The target was a DUF3253 domain-containing protein from Pseudomonadota, possibly a single domain of it.

Target sequence: MTSTRYVERILELLAQRDSGKPICPSEVLPVEERKDKVKMEEVREAARGLERKGEIEITQKGRAVDPKSIKGPIRLRLKK

Starting nanobody (VHH), numbered sequentially along the chain: EVQLVESGGGLVQAGGSLRLSCVASGIDLSLHMLAWYRQPPGNERDWVATIYFEHLLYADSVKGRFTVSRDNAKNTLYLQMNSLEPEDTATYYCWDNNSGIWGQGTLVTVSS

Co-folded model of the target and the binder:
Amino acid sequence: MTSTRYVERILELLAQRDSGKPICPSEVLPVEERKDKVKMEEVREAARGLERKGEIEITQKGRAVDPKSIKGPIRLRLKK
Amino acid sequence: EVQLVESGGGLVQAGGSLRLSCVASGIDLSLHMLAWYRQPPGNERDWVATIYFEHLLYADSVKGRFTVSRDNAKNTLYLQMNSLEPEDTATYYCWDNNSGIWGQGTLVTVSS
Repeated sequence: MTSTRYVERILELLAQRDSGKPICPSEVLPVEERKDKVKMEEVREAARGLERKGEIEITQKGRAVDPKSIKGPIRLRLKK
Repeated sequence: EVQLVESGGGLVQAGGSLRLSCVASGIDLSLHMLAWYRQPPGNERDWVATIYFEHLLYADSVKGRFTVSRDNAKNTLYLQMNSLEPEDTATYYCWDNNSGIWGQGTLVTVSS
């Protein structure tokens, strides 16, 4: 249930972002929740689910990356 | 040339219904994230609904009243608008997020 809400929120943010522009995973959470590491990991898991389905890309420094080898900050964007 | 062309707008009484269409040419929309936006008179353009694969997403103001859908064989995006309110008065635009292309808009006027 929480994962489904995060999937919807990711897509809502991407839907309202300029074409080709990414979002940060923290944008999914209210400002006061962004320090919650459990919730942030749930958001990242939702993003990985979308990436596995081919619906988004997970990127670092503008490059699509393998979700299993990710270190550091990521961005989410629509798949081309 | 790639074009998105909206149609189906018009004048309707409050409580009524309209169905908007957005037909694409020069581009295949079937795997794209597609959206409806609206711009009320004198206001900024607001997101209304998005369809992307099986995901149907709606602004809170239209949930339960509007339904977005697509017909990939006709390369067409639809917006079914029911229980219309005067606050729904706006020019409605379709948008293909993947290409960044907007339609030219169709005017919907809801009278009380």

Nothing was measured in the laboratory: all structures and all effects on binding were predicted by a model.

Step 1 assessed T50→Y, F53→Y and H55→R together in the binder's CDR2; the variant was predicted to bind far more weakly than the incumbent, here the starting design. T50 had rested on target A15 and F53 on target E55, while H55 had packed against target L11 and hydrogen-bonded to E55. The variant could not be placed reliably on the target. Crowding by the larger side chains was plausible, but no single mutation could be blamed.

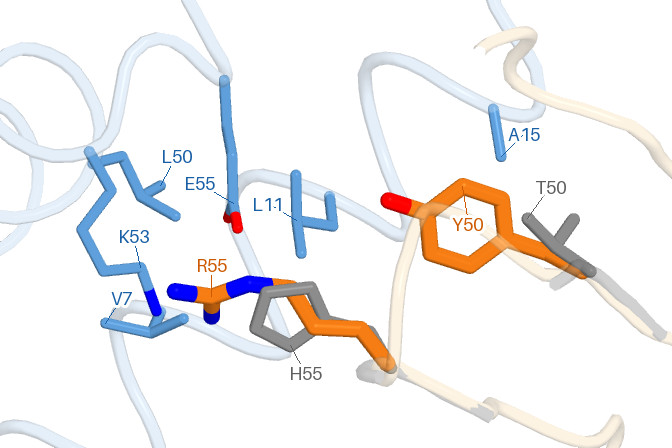
Binder H55→R and T50→Y, overlaid on the earlier pose near target L11, A15, K53 and E55, with old side chains in gray, new ones in orange and target residues in blue. The close-ups each come from a single predicted structure, whose polar contacts are dashed; some don't hold up in repeat predictions, and the text doesn't count them.

With N98→D in CDR3 (step 2), predicted binding weakened. N98 had only grazed target S19, L78 and K79. The backbone of D98 hydrogen-bonded to S19, and binder N97 gained a bond to the backbone of target A15. However, binder Y37 lost its own bond to that backbone, and binder W47 and T50 came away from target Q16 and A15, respectively. These losses may have outweighed the gains, and N98 was retained.

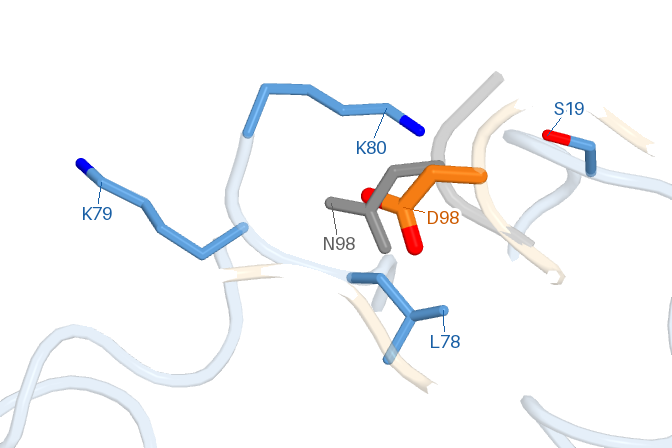
Binder N98→D beside target S19, L78, K79 and K80.

With the incumbent as the baseline, Y52→L, F53→Y and N98→G (step 3) sharply lowered predicted affinity. In CDR2, Y52 had lain against target L11, E55 and L78 and hydrogen-bonded to the E55 backbone, while F53 had also packed on E55 and N98 had made only glancing contact. No dependable pose emerged. Leucine lacks the flat ring of tyrosine and glycine loosens a loop, so several explanations remained open.

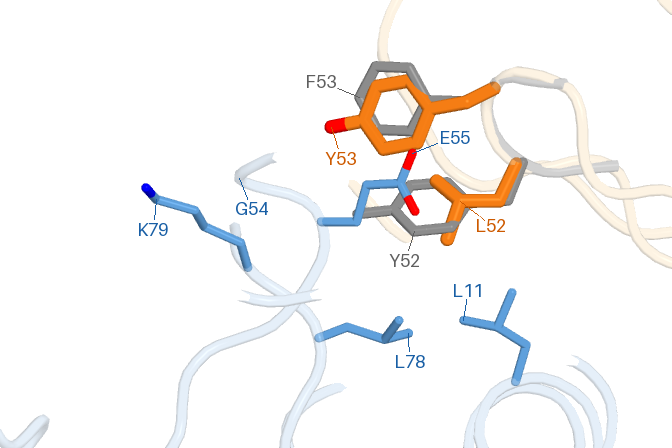
Binder Y52→L and F53→Y near target L11, E55 and L78.

After T50→I (step 4), the binder showed a predicted gain in affinity and became the new incumbent. Like the threonine, I50 packed on target A15. Binder W47 gained contact with target E12, and binder W95 moved from target S19 to A15, although the Y37 bond to the A15 backbone was lost. Isoleucine keeps the branched shape of threonine without its hydroxyl, which probably suited the nonpolar methyl group of A15.

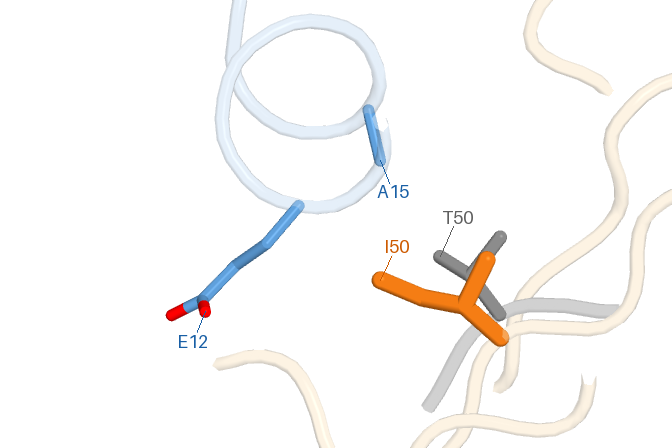
Binder T50→I beside target E12 and A15.

Step 5 assessed L57→W in CDR2; the variant fell far short of the incumbent in predicted binding and was discarded. L57 had packed along the target helix at E8, L11 and E12. With tryptophan there, the model found no convincing complex. The large indole may have been hard to accommodate among the surrounding binder residues as they then stood.

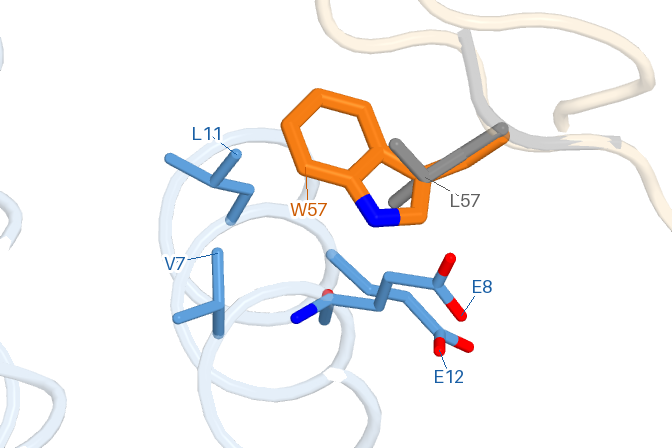
Binder L57→W, overlaid on the earlier pose near target V7, E8, L11 and E12.

With L57→N (step 6), predicted binding also weakened greatly, and no reliable pose was obtained. Asparagine is close to leucine in size, so bulk was an unlikely cause. More probably, a polar amide was a poor substitute for the hydrocarbon that had covered target L11 and the aliphatic stems of E8 and E12. L57 stayed in place.

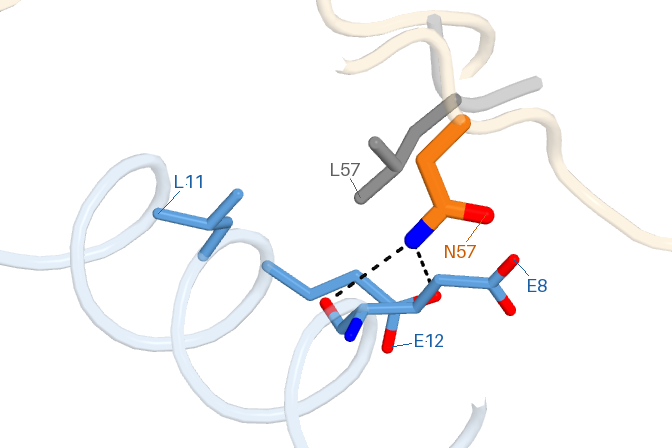
Binder L57→N beside target E8, L11 and E12.

Relative to the incumbent, F53→T, H55→M and L57→Y (step 7) lowered predicted affinity by a wide margin, leaving the pose undetermined. These CDR2 mutations removed the ring that had rested on target E55, replaced the histidine that had hydrogen-bonded to it, and put a larger side chain where leucine had met target E8, L11 and E12. Their separate costs could not be resolved, and none was kept.

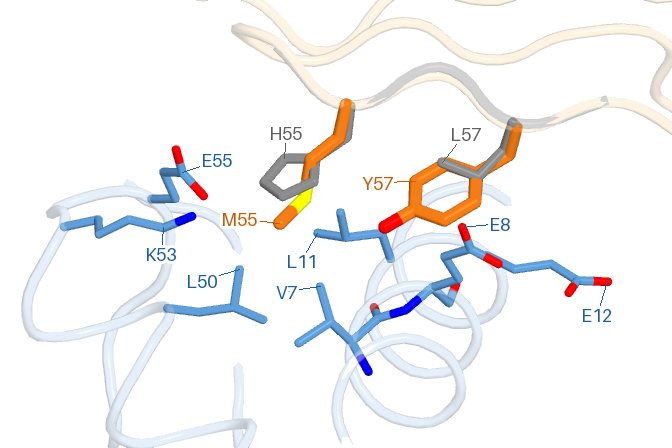
Binder L57→Y and H55→M, overlaid on the earlier pose near target E8, L11, E12 and E55.

After S99→T in CDR3 (step 8), the binder showed parity with the incumbent in predicted affinity. S99 had merely brushed target S19, and T99 made no persistent contact with the target. A conservative change at the edge of the interface apparently mattered little, and the incumbent was unchanged.

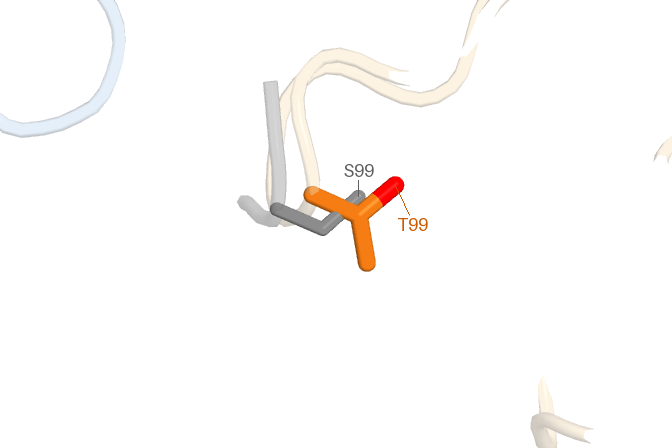
Binder S99→T, with no target residue near enough to be drawn.

Step 9 assessed Y52→F, L57→W and N97→H; the variant was predicted to outperform the incumbent and replaced it. F52 kept the packing on target L11, E55 and L78 but, lacking a hydroxyl, gave up the bond to the E55 backbone. W57 lay on target L11 and E12, no longer reaching E8. In CDR3, N97 had hydrogen-bonded to the backbone of target L14 and, through its own backbone, to S19, and had packed on L78. H97 preserved these interactions, added bonds to the backbones of target A15 and R17, and packed on A15 and S19 as well.

Nearby, binder N98 settled on target L78 and bonded to the K79 backbone, and the backbone of binder G100 bonded to target S19. Binder M33, W47 and I50 lost their packing on target L11, E12 and A15, respectively. The closer fit of CDR3 was a plausible source of the gain, although the mutations were not separated. Since L57→W had been strongly unfavorable alone, its effect evidently depended on one or both of the accompanying changes.

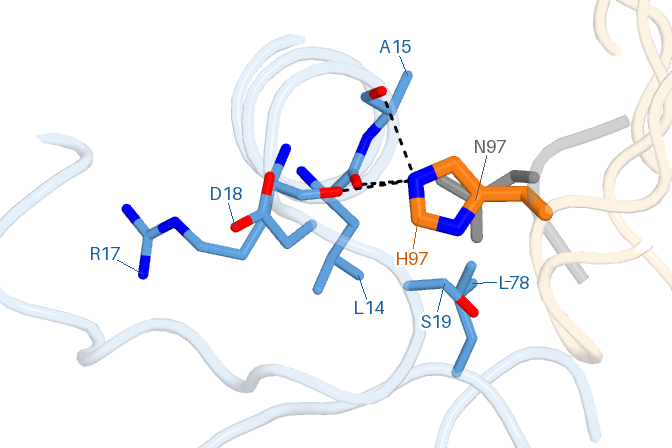
Binder N97→H among target L14, A15, R17, S19 and L78.

With E54→L in CDR2 (step 10), predicted binding weakened severely, and the mutation was rejected. Binder E54 had formed a salt bridge with target K53 while sitting close to the like charge of target E55. Leucine removed both the attraction and the repulsion, and the model no longer settled on a pose. The salt bridge therefore appeared to be worth more than the nearby acid cost.

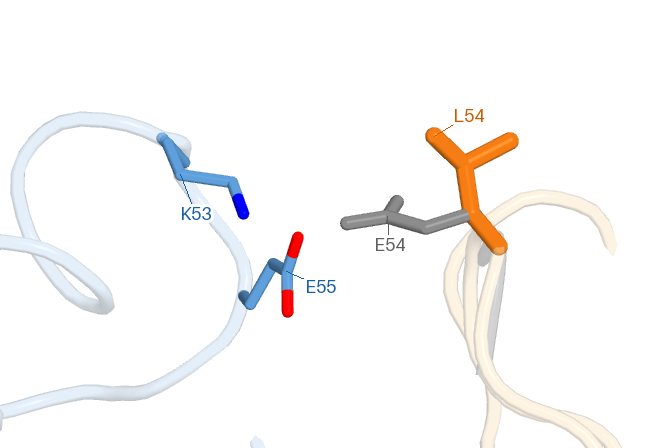
Binder E54→L, overlaid on the earlier pose near target K53 and E55.

With the incumbent as the baseline, W57→I (step 11) left predicted affinity about level. I57 packed on target E8 and L11, where tryptophan had covered L11 and E12. Binder M33, W47 and I50 recovered their contacts with target L11, E12 and A15, but H97 lost its bonds to A15 and S19, and N98 its packing on L78. These shifts seemed to cancel, suggesting that an indole was not essential here. W57 was retained.

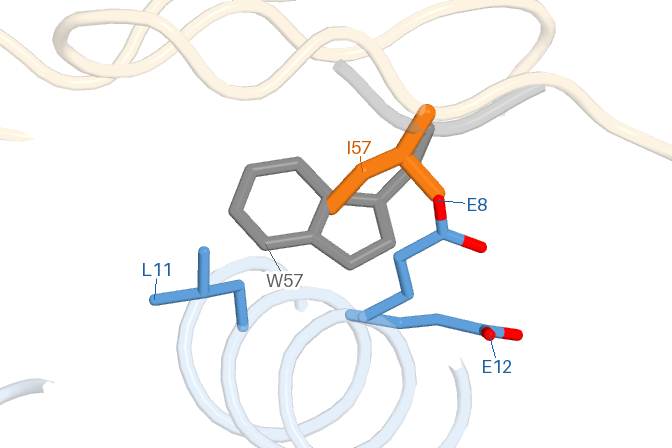
Binder W57→I near target E8, L11 and E12, with the old binder overlaid on the new pose.

After S99→Q (step 12), the binder showed a predicted gain in affinity and took over as the incumbent. Serine had skimmed target S19, and the longer glutamine touched both S19 and K80, though only lightly. Binder W95 regained its packing on S19, while H97 lost its bond to the backbone of target A15. These small changes did not clearly explain the improvement.

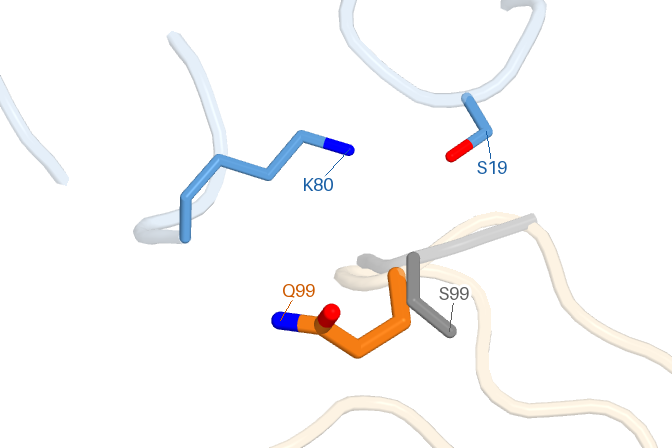
Binder S99→Q near target S19 and K80.

Step 13 assessed D28→I in CDR1 with F53→Y and H55→Y in CDR2; the variant was predicted to underperform the incumbent badly and gave no trustworthy pose. D28 had made no lasting target contact, whereas F53 and H55 had both engaged target E55, with H55 also lying on L11. Disturbance around E55 was a reasonable suspect, but an indirect effect of CDR1 could not be excluded. None of the mutations was carried forward.

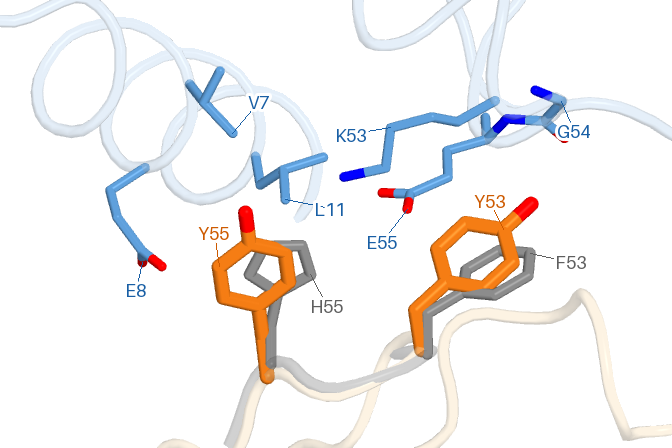
Binder H55→Y and F53→Y, overlaid on the earlier pose near target L11, K53 and E55.

With N98→S (step 14), predicted binding weakened drastically and the complex could not be modelled with confidence. In the incumbent, N98 packed on target L78 and hydrogen-bonded to the backbone of K79. Serine is also polar but is shorter, and it may have been unable to do both. The asparagine was kept.

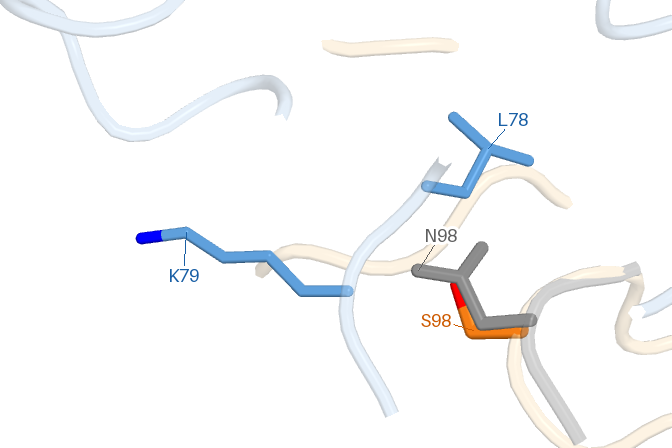
Binder N98→S, overlaid on the earlier pose near target L78 and K79.

Compared with the incumbent, L29→I in CDR1 (step 15) kept predicted affinity at baseline and was not adopted. Neither side chain engaged the target consistently, and the only difference was that binder H97 ceased to pack on target A15. An exchange of similar hydrophobic residues away from the interface appeared to be tolerated.

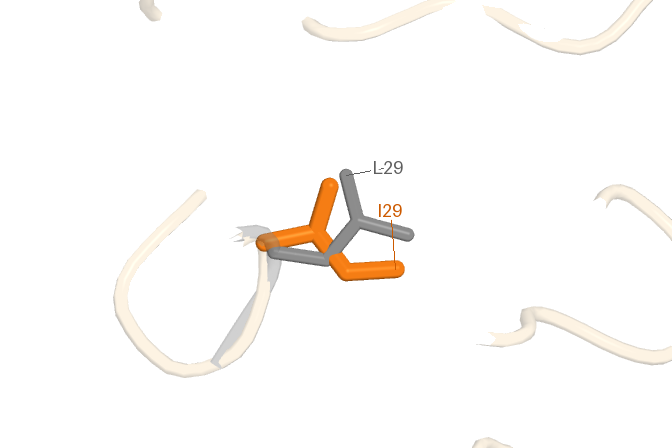
Binder L29→I, with no target residue within drawing distance.

After H55→Y, N98→M and G100→S (step 16), the binder showed a large predicted loss in affinity, and the incumbent stood. Each original residue had supplied a hydrogen bond: H55 to target E55, N98 to the backbone of target K79, and G100, through its backbone, to target S19. Methionine has no side-chain donor, tyrosine places its donor farther out than histidine, and serine restricts the backbone more than glycine. Without a credible pose, these possible causes could not be distinguished.

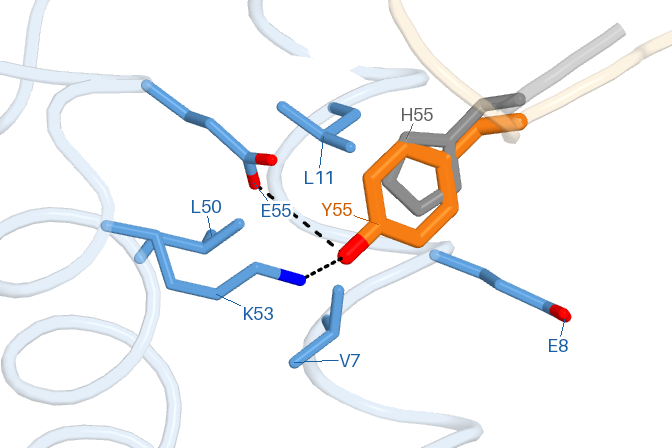
Binder H55→Y near target V7, E8, L11, K53 and E55.

Step 17 assessed I50→E, F52→Y and Q99→F; the variant trailed the incumbent widely in predicted binding, had no reliable pose and was set aside. I50 had by then only grazed target A15, F52 had packed on target L11, E55 and L78, and Q99 had lightly touched target S19 and K80. Tyrosine at position 52 had been compatible with earlier poses, so a charge beside nonpolar A15 or a bulky ring at position 99 seemed likelier causes, though neither was tested alone.

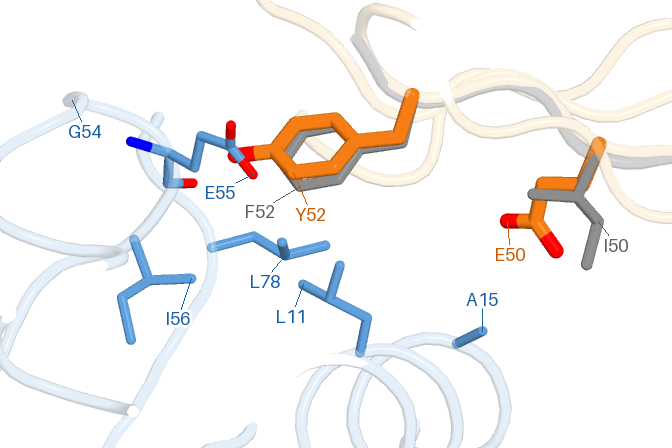
Binder F52→Y and I50→E, overlaid on the earlier pose near target L11, A15, E55 and L78.

With N98→D (step 18), predicted binding weakened greatly, no secure pose was found, and N98 again remained. Aspartate matches asparagine in size but lacks the amide donor, which presumably made the bond to the backbone of target K79. The same mutation had cost less in step 2, when N98 had scarcely engaged the target, consistent with the position having grown in importance.

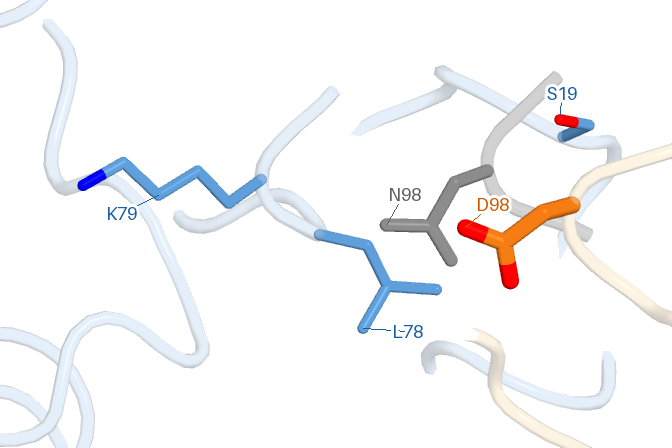
Binder N98→D beside target S19, L78 and K79.

The best design was that of step 12, carrying T50→I, Y52→F, L57→W, N97→H and S99→Q. It was predicted to bind far better than the starting nanobody, with a confidently modelled interface.

Final sequence: EVQLVESGGGLVQAGGSLRLSCVASGIDLSLHMLAWYRQPPGNERDWVAIIFFEHLWYADSVKGRFTVSRDNAKNTLYLQMNSLEPEDTATYYCWDHNQGIWGQGTLVTVSS

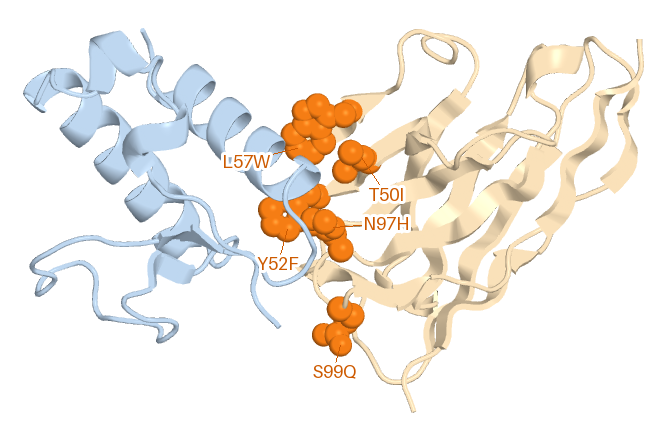
The whole final complex, with the target in pale blue, the binder in pale orange and side chains that differ from the start as orange spheres.

Overall, the predictions favored a binder that covered the nonpolar surface of target L11, A15 and L78 and secured its edges with polar interactions. Binder M33 lay on A15 and L78, and an aromatic ring at position 52 spanned L11, E55 and L78. Position 57 suited a hydrophobic side chain against L11: tryptophan, which also hydrogen-bonded to target E8 in the final model, or isoleucine. Tryptophan was accepted only alongside F52 and H97. Isoleucine was preferred to threonine at position 50, near target A15. At the polar edge, the predictions favored an acid at binder position 54 to pair with target K53. Binder F53 and H55 met target E55, and every variant altering them fared much worse, although neither was mutated alone.

In CDR3, the favored arrangement had H97 bonding to the backbones of target L14 and R17, the amide of N98 lying on L78 and reaching the K79 backbone, and W95 and the backbones of H97 and G100 engaging target S19. Glutamine was favored at position 99 for reasons the contacts left unclear. The predictions argued against replacing E54 with a nonpolar residue, placing a small polar side chain at position 57, and shortening or acidifying N98, while conservative exchanges at peripheral positions 29 and 99 offered no advantage.